# An antibody Fv against the acyl carrier protein of Lysinibacillus

## The covered surface

The binder covers a largely helical face of the acyl carrier protein from Lysinibacillus. Exposed phenylalanine, valine, leucine and methionine side chains make much of this face hydrophobic, with polar and acidic residues alongside them.

Target sequence: MDIREYVLTSLQEKHEIEKLENLDELNYVEEGYVDSFGLVQFVFDLEEQFNITFSDEEMMSKDFQIVGKLIQLIEDKLSNL

Starting Fv: VH: QVQLVQSGAEVKKPGSSVKVSCKASGGSILIFFVSWVRQAPGQGLEWMGWILRIMGTANYAQKFQGRVIITADESSNTAYMELNSLKSEDTAVYYCAKIEVVRVRPGSSGIILVLGIWGQGTMVTVSS VL: DIVLTQTPLSLPVSLGDQASISCRSSQSHLHSDGNSYVHWYLQKPGQSPKLLIYKNSNRASGVPDRFSGSGSGTDFTLKISRVEAEDLGVYFCSQRGDQYEITFGAGTKLELK

The two are predicted to dock like this:
């Protein structure tokens, strides 16, 4: 249920997250935590888990690839429900 | 409401290259996930590859590896397919299609990919 | 590599006939739910292909209920209960391959006798 915990757990299913000082600043796409299908799977999982929908513009933003900014986006969407 | 509009027909000589464009229109939606499929005259459909813009790379069918380049341009909301070293057997209609993602089951992590919206096709003729 | 074999390759019909088209995969590609899935596309003369049926039996938006799909494992079927003129064209089944490739059957041409 915790947004941060779910996001980080999902990204660690295939890769151990190395001990990075700035997990919130992690670009999980550039660092290779997901491949092309993995990203589609991850986005779909987030939408299902939190009952939200990401727009094309949101998914195209570089912020979408940054863990902390993705978490904030999810929080913002849930605040508007 | 969203439409995929492709560039016009082309006539090419063997050994040259062709670059076909596929522009999304009818809204502010940017192309995230586009597949390219071709159809030689009187023949079936042949998948060439797809691109997911965020990843920055494309996946290609083995048959086309090394000859095809699939790219996307965010600023113009356009995807491109370039096929190099053309031969007469590359004469075909080239389609772009938007990949739609469907859940395997509600509450399941599995996904299924289908080709929902198709462009009108671009005839490429390769002849001497 | 998954190979999709469609039968028949040509299906001559009269309007009002029932039609049945088979798609067989060379191997079962199971998803997380333990099921295998195919999708069907119709390409009418002079047009782009259009999605007709997805996940074996789900009709795409605007597809009449005379179209039905079924199947499991490696064997899948598309049926048309009463063929109309607008149904003529080439039907393709499709499935995802082992390396994220999209694979098509060779097509079945539904045409008038």
């Amino acid at each position: 249920m915790d947004i941060r915990e779910y996001v980080l757990t999902s990204l660690q299913e295939k890769h151990e997250i190395e001990k990075l000082e700035n997990l919130d600043e992690l670009n999980y796409v550039e660092e290779g935590y997901v491949d092309s299908f993995g990203l589609v799977q991850f986005v779909f999982d987030l939408e299902e888990q939190f009952n939200i929908t990401f727009s094309d513009e949101e998914m195209m933003s570089k912020d979408f690839q940054i863990v902390g900014k993705l978490i904030q986006l999810i929080e913002d969407k849930l605040s508007n429900l | 409401q969203v439409q995929l509009v492709q560039s016009g027909a082309e006539v090419k000589k063997p050994g040259s290259s062709v670059k076909v464009s596929c522009k999304a229109s009818g809204g502010s939606i940017l192309i995230f996930f586009v597949s390219w499929v071709r159809q030689a005259p009187g023949q079936g459909l042949e998948w060439m590859g797809w691109i997911l813009r965020i990843m920055g790379t494309a996946n290609y069918a083995q048959k086309f590896q090394g000859r095809v380049i699939i790219t996307a341009d965010e600023s113009s909301n356009t995807a491109y397919m370039e096929l190099n070293s053309l031969k007469s057997e590359d004469t075909a209609v080239y389609y772009c299609a938007k990949i739609e993602v469907v859940r395997v089951r509600p509450g399941s992590s599995g996904i299924i990919l289908v080709l929902g919206i198709w462009g009108q096709g671009t005839m490429v003729t390769v002849s001497s | 590599d998954i190979v999709l074999t469609q039968t028949p390759l040509s299906l001559p019909v009269s309007l009002g006939d029932q039609a049945s088209i088979s798609c067989r995969s060379s191997q079962s590609h199971l998803h997380s739910d333990g099921n295998s899935y195919v999708h069907w596309y119709l390409q009418k003369p002079g047009q782009s292909p259009k999605l007709l049926i997805y996940k074996n039996s789900n009709r795409a938006s605007g597809v009449p209920d005379r179209f039905s799909g079924s199947g499991s494992g490696t064997d899948f079927t598309l049926k048309i209960s009463r063929v109309e003129a607008e149904d003529l064209g080439v039907y393709f089944c499709s499935q995802r391959g082992d390396q994220y490739e999209i694979t098509f059957g060779a097509g079945t041409k539904l045409e008038l006798k």

All structures and outcomes here are computed rather than measured, and each effect reflects how a structure prediction rates the interface. Numbering runs sequentially along each chain and follows no antibody scheme.

At the start, the heavy chain supplies nearly the whole interface. Its CDR1 meets target V40 and M59, its CDR2 spreads over target S36, L39 and their surroundings, and its CDR3 covers target F37, V40, Q41 and F44 and reaches E48. The light chain contributes Y100. Each variant is built from, and compared with, the best design so far, called the working design.

## The two CDR2 loops

Light N58E replaces a CDR2 asparagine that has no stable contact with the target. Next to the working design, this variant is predicted to bind about equally well. The glutamate finds no steady partner either, probably because the position lies outside the interface, and light N58 stays.

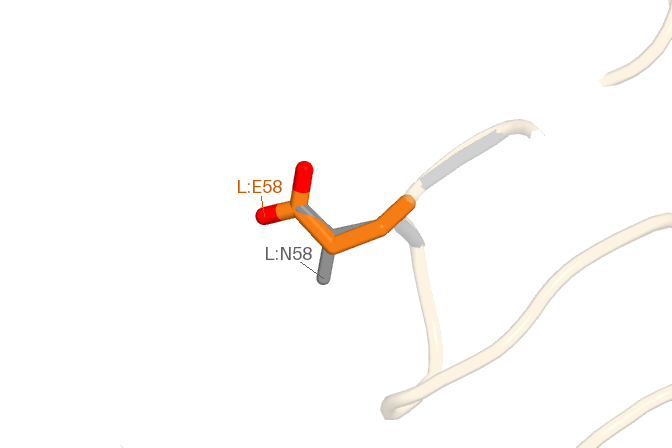
Light N58E, with the earlier binder superposed on the new pose, the old side chain gray and the new one orange; target residues, blue in other close-ups, are too distant to be drawn. The close-ups each come from a single predicted structure, whose polar contacts are dashed; a bond that most other predictions lack is treated as absent in the text.

Heavy R53H changes a CDR2 arginine that rests against target M60. Relative to the working design, it seems to favor complex formation in the model, and it is carried forward. The histidine has no persistent target contact of its own. Instead, heavy S28 and I31 now meet target M60 and heavy F33 reaches target S36, while heavy L52 and I54 lose target L39, and heavy I54 also loses target M59. The benefit may be indirect, with the shorter side chain letting heavy CDR1 settle against the target.

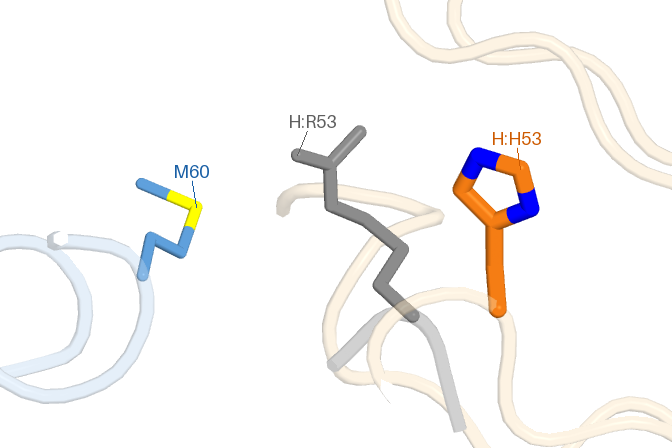
Heavy R53H beside target M60.

## Around target F37

Heavy V101I adds one carbon to a CDR3 valine that lies against target F37 and V40. The predicted verdict on binding is that it worsens, so the valine stays. The variant cannot be placed on the target with confidence, which leaves its contacts unknown. One possibility is that this site has little room for a longer branched side chain.

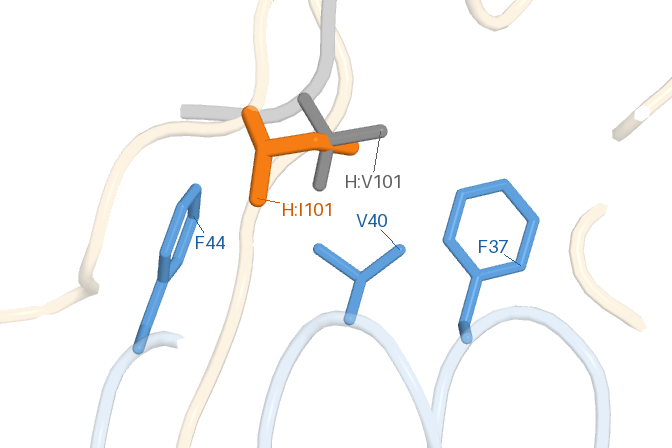
Heavy V101I with target F37, V40 and F44.

Light Y100F removes the hydroxyl from the CDR3 tyrosine that touches target F37. Compared with the working design, it produces looser predicted binding and is set aside. No reliable pose emerges. The hydroxyl may help to position the loop, but the tyrosine shows no hydrogen bond to the target, so the contacts do not explain the loss.

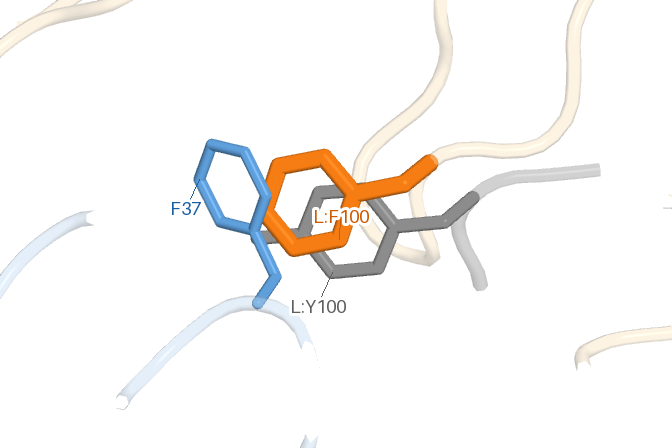
Light Y100F beside target F37.

Heavy F33P puts proline in place of a CDR1 ring that spans target S36, F37 and V40. With this replacement, modelled binding weakens, and the phenylalanine is retained. Proline keeps only target F37. Heavy W50 loses target S36, and target E48 loses both its salt bridge with heavy R103 and its hydrogen bond to the backbone of heavy G107. New contacts, from heavy I31 to target M59 and heavy I54 to target L39, apparently do not compensate. Removing the ring and constraining the backbone probably disturbs the seating of neighboring loops too.

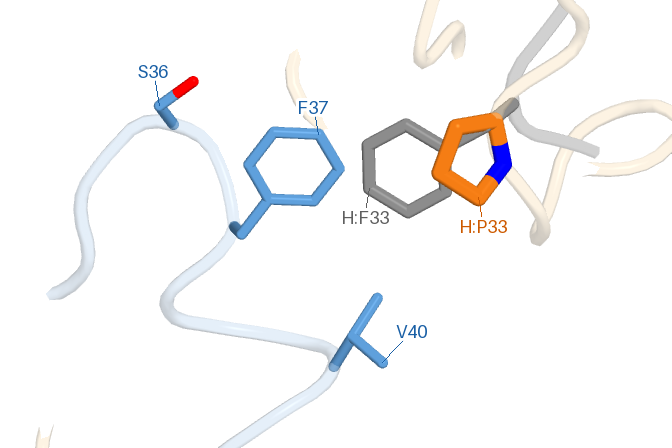
Heavy F33P with target S36, F37 and V40.

Heavy W50F shrinks a CDR2 aromatic residue that contacts target S36 and F37. The variant is expected to bind about as well as the working design, which remains unchanged. Phenylalanine holds target F37 but not S36, and heavy M55 slips off target V34. The smaller ring appears sufficient, suggesting that the two lost contacts contribute little.

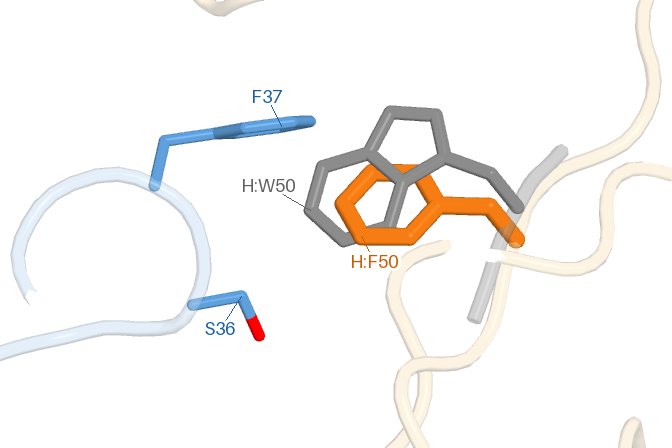
Heavy W50F with target S36 and F37.

## The heavy-chain loops across the helical face

Heavy L30Y introduces a large aromatic side chain where a CDR1 leucine leans on target M60. Relative to the working design, it is predicted to disfavor complex formation strongly, and the leucine stays. The model finds no convincing arrangement of the complex. A plausible inference is that the rigid, polar-tipped ring does not fit the space that leucine occupies.

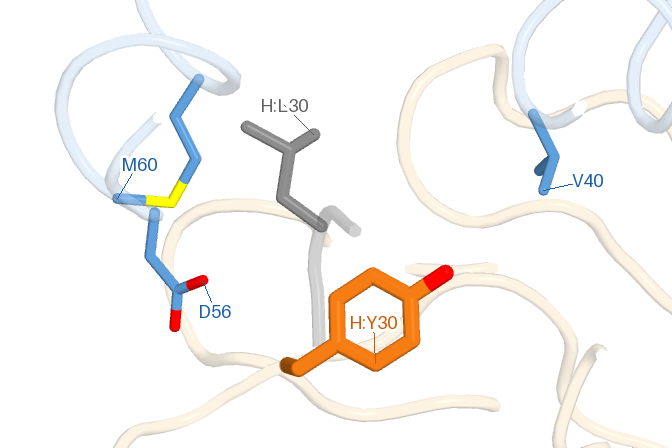
Heavy L30Y, superposed on the earlier design's pose, with target V40, D56 and M60.

Heavy M55P replaces a CDR2 methionine that reaches target V29, V34, D35, S36 and L39. Binding is computed to be worse, and the replacement is dropped. Proline touches only target S36; heavy W50 also loses that serine, and heavy V101 loses target F37. A long, flexible side chain can probably follow this patch in a way that proline's compact ring cannot.

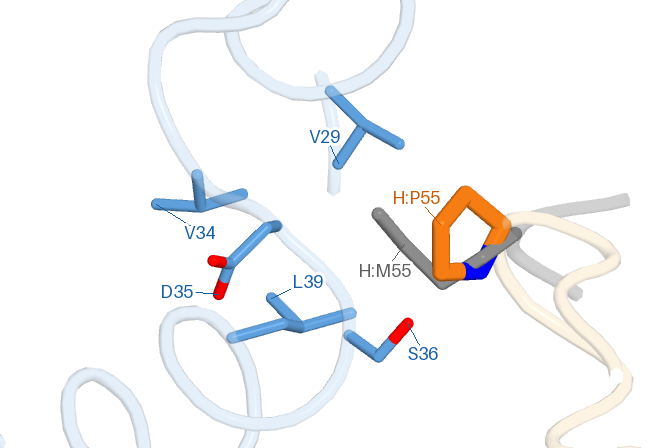
Heavy M55P with target V29, V34, D35, S36 and L39.

Heavy F33V/R103V alters two loops together. The phenylalanine covers target S36, F37 and V40, while the CDR3 arginine lies along target F44 and forms salt bridges with target D45 and E48. Compared with the working design, the pair gives looser predicted binding and is not kept. Its pose is too uncertain for contacts to be assigned. Valine offers neither the ring's breadth nor the arginine's reach and charge, but the loss cannot be apportioned between the two sites.

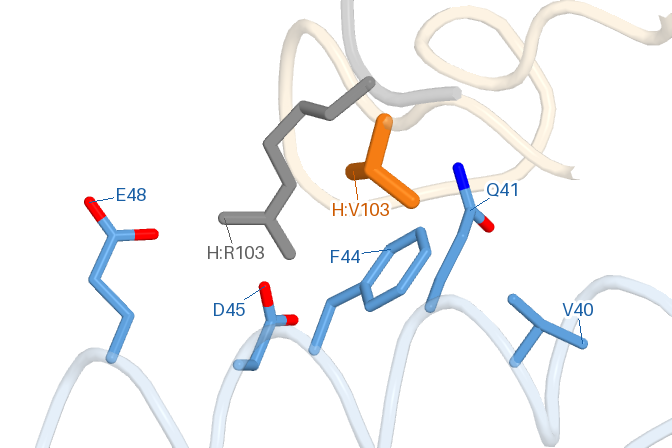
Heavy R103V, superposed on the earlier design's pose, with target V40, Q41, F44, D45 and E48.

Heavy M55L/R103K exchanges the methionine on the patch around target V29 and L39 for leucine, and the arginine at target F44, D45 and E48 for lysine. With these replacements, predicted binding weakens, so both original residues remain. Again there is no dependable pose. Preserving hydrophobicity and charge is apparently not enough: side-chain shape or hydrogen-bonding geometry may matter at one or both positions.

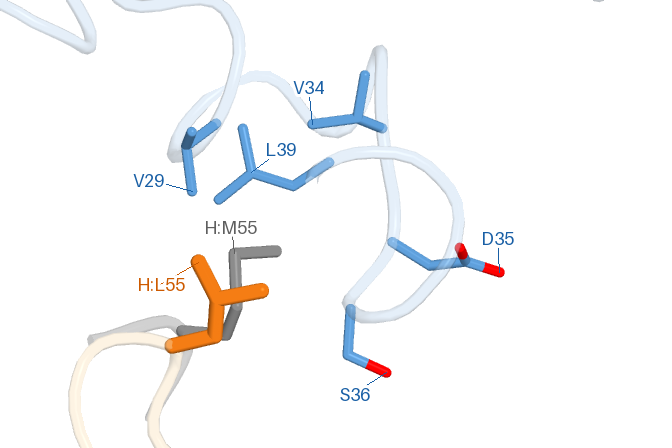
Heavy M55L with target V29, V34, D35, S36 and L39.

Heavy S109Y enlarges a CDR3 serine that makes a backbone hydrogen bond to target Q41. Next to the working design, the variant binds worse in the prediction and is discarded. The backbone bond survives, and heavy T57 gains a hydrogen bond to target S36, so the contacts leave the decline unexplained.

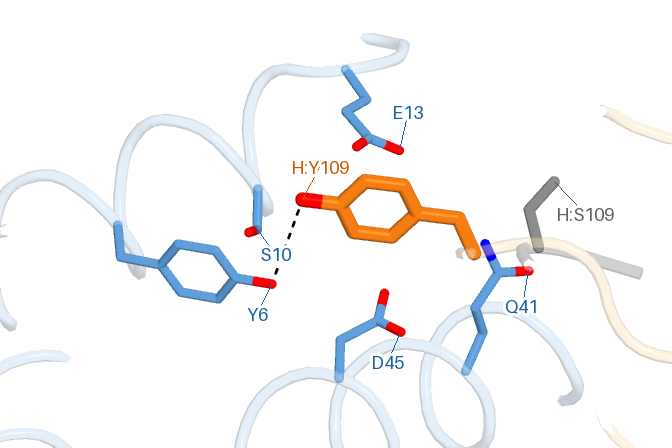
Heavy S109Y with target Y6, S10, E13, Q41 and D45.

Heavy V101P replaces the valine on target F37 and V40 with proline. In the model, it seems to leave complex formation essentially unaffected, and the working design keeps valine. Proline retains only target V40. Heavy S28 moves from target M60 to D56, where it makes a backbone hydrogen bond; heavy I31 gains target M59, and heavy W50 loses target S36. These shifts may offset one another. Taken with the isoleucine variant, the result suggests that heavy position 101 prefers a compact residue.

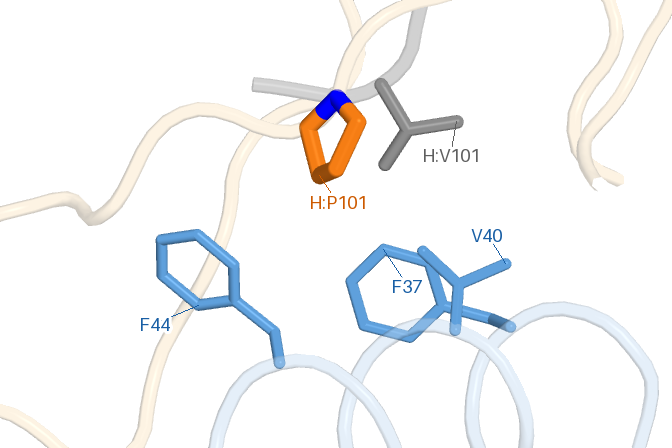
Heavy V101P with target F37, V40 and F44.

## Near target D56 and S36

Heavy I31E places a carboxylate where a CDR1 isoleucine meets target D56 and M60. The computed verdict is poorer binding, and the replacement is not adopted. The glutamate sits close to the like-charged target D56 and no longer touches M60. The pose shifts: heavy I54 gains target D56 and heavy M55 gains target V43 and M59, while heavy S28 leaves target M60 and heavy F33 leaves target S36 and F37. Charge repulsion is a likely cause.

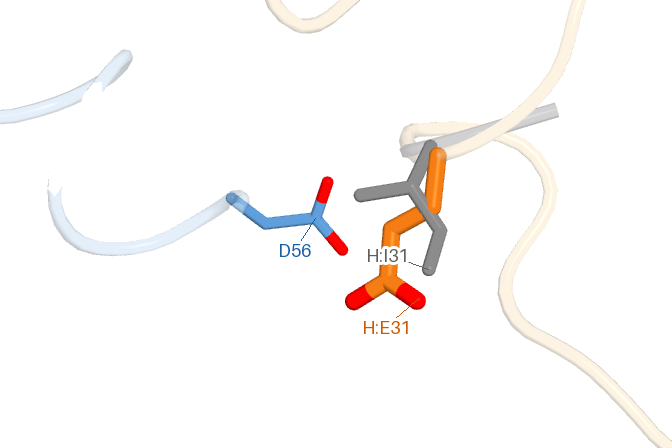
Heavy I31E beside target D56, with the earlier binder superposed on the new pose.

Heavy I31V/T57D shortens that same isoleucine on target D56 and M60, and replaces a CDR2 threonine that only grazes target S36. Compared with the working design, the pair produces tighter predicted binding, and both replacements are carried forward. The valine contacts target D56, M59 and M60, while the aspartate rests against target S36 and hydrogen-bonds to it. Heavy S28 gains contact and a backbone hydrogen bond with target D56, and heavy V101 trades target F37 for F44. Heavy W50 loses target S36, and heavy M55 loses target V34. A smaller nonpolar residue may seat CDR1 more closely, and a carboxylate is a good partner for serine, but neither replacement is tested alone.

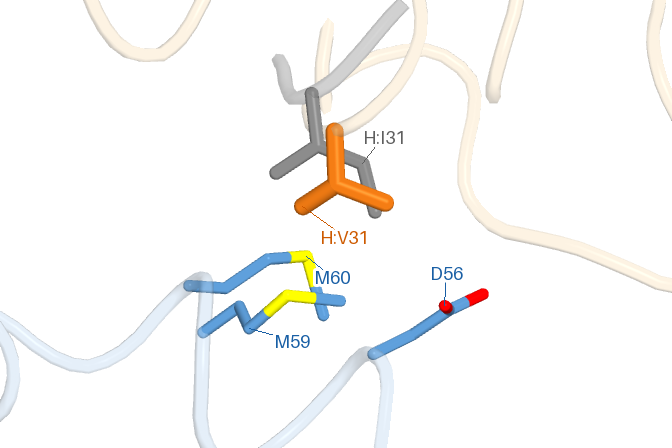
Heavy I31V with target D56, M59 and M60.

Heavy L52F puts an aromatic ring in place of a CDR2 leucine that now touches only target S36. With this replacement, predicted binding improves, and it joins the working design. The phenylalanine covers target S36, L39 and V40, and heavy I111 gains contact with target V40. The broader side chain probably fills space over the hydrophobic surface that leucine leaves open.

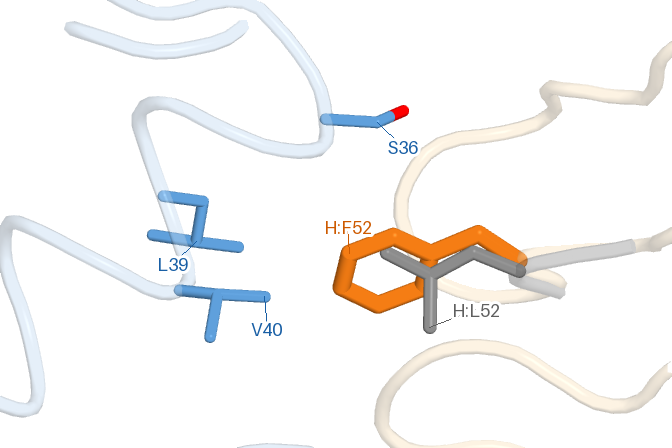
Heavy L52F with target S36, L39 and V40.

## The whole interface

The best design overall carries heavy I31V/L52F/R53H/T57D and an unchanged light chain. It is predicted to bind far better than the starting Fv, although confidence in its modelled interface is only moderate.

Final Fv: VH: QVQLVQSGAEVKKPGSSVKVSCKASGGSILVFFVSWVRQAPGQGLEWMGWIFHIMGDANYAQKFQGRVIITADESSNTAYMELNSLKSEDTAVYYCAKIEVVRVRPGSSGIILVLGIWGQGTMVTVSS VL: DIVLTQTPLSLPVSLGDQASISCRSSQSHLHSDGNSYVHWYLQKPGQSPKLLIYKNSNRASGVPDRFSGSGSGTDFTLKISRVEAEDLGVYFCSQRGDQYEITFGAGTKLELK

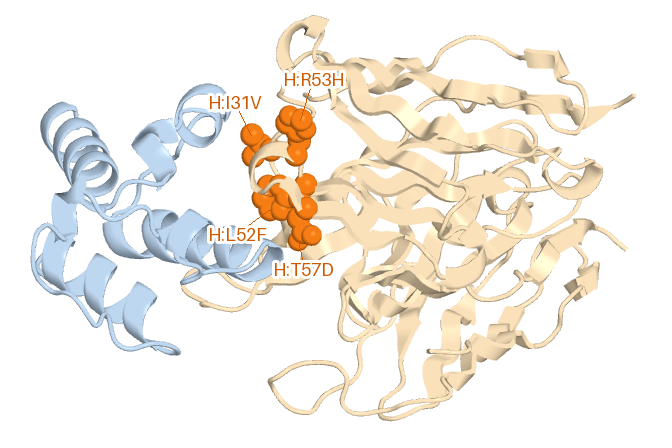
The final complex, with the target pale blue, the binder pale orange and the side chains that differ from the start shown as orange spheres.

## What this surface asks of a binder

The predictions favor broad nonpolar coverage of the target from S36 to V40. Aromatic rings at heavy 33 and 52 provide it, together with methionine at heavy 55, while heavy L113 and light Y100 cover target F37. Around target F44 they favor a compact residue at heavy 101, alongside heavy I111 and an arginine at heavy 103 that also pairs with target E48.

At target D56, M59 and M60, modest aliphatic side chains at heavy 30 and 31 are favored, with heavy S28 adding a backbone hydrogen bond. Histidine is preferred to arginine at heavy 53, apparently for indirect reasons. Aspartate at heavy 57 offers a hydrogen bond to target S36, though its benefit is seen only together with valine at heavy 31.

The predictions argue against a negative charge facing target D56, tyrosine at heavy 30 or 109, isoleucine at heavy 101, proline at heavy 33 or 55, and loss of the light Y100 hydroxyl. Chemically conservative replacements are not automatically tolerated, and added bulk is favored only at heavy 52, where it reaches more of the target's hydrophobic face.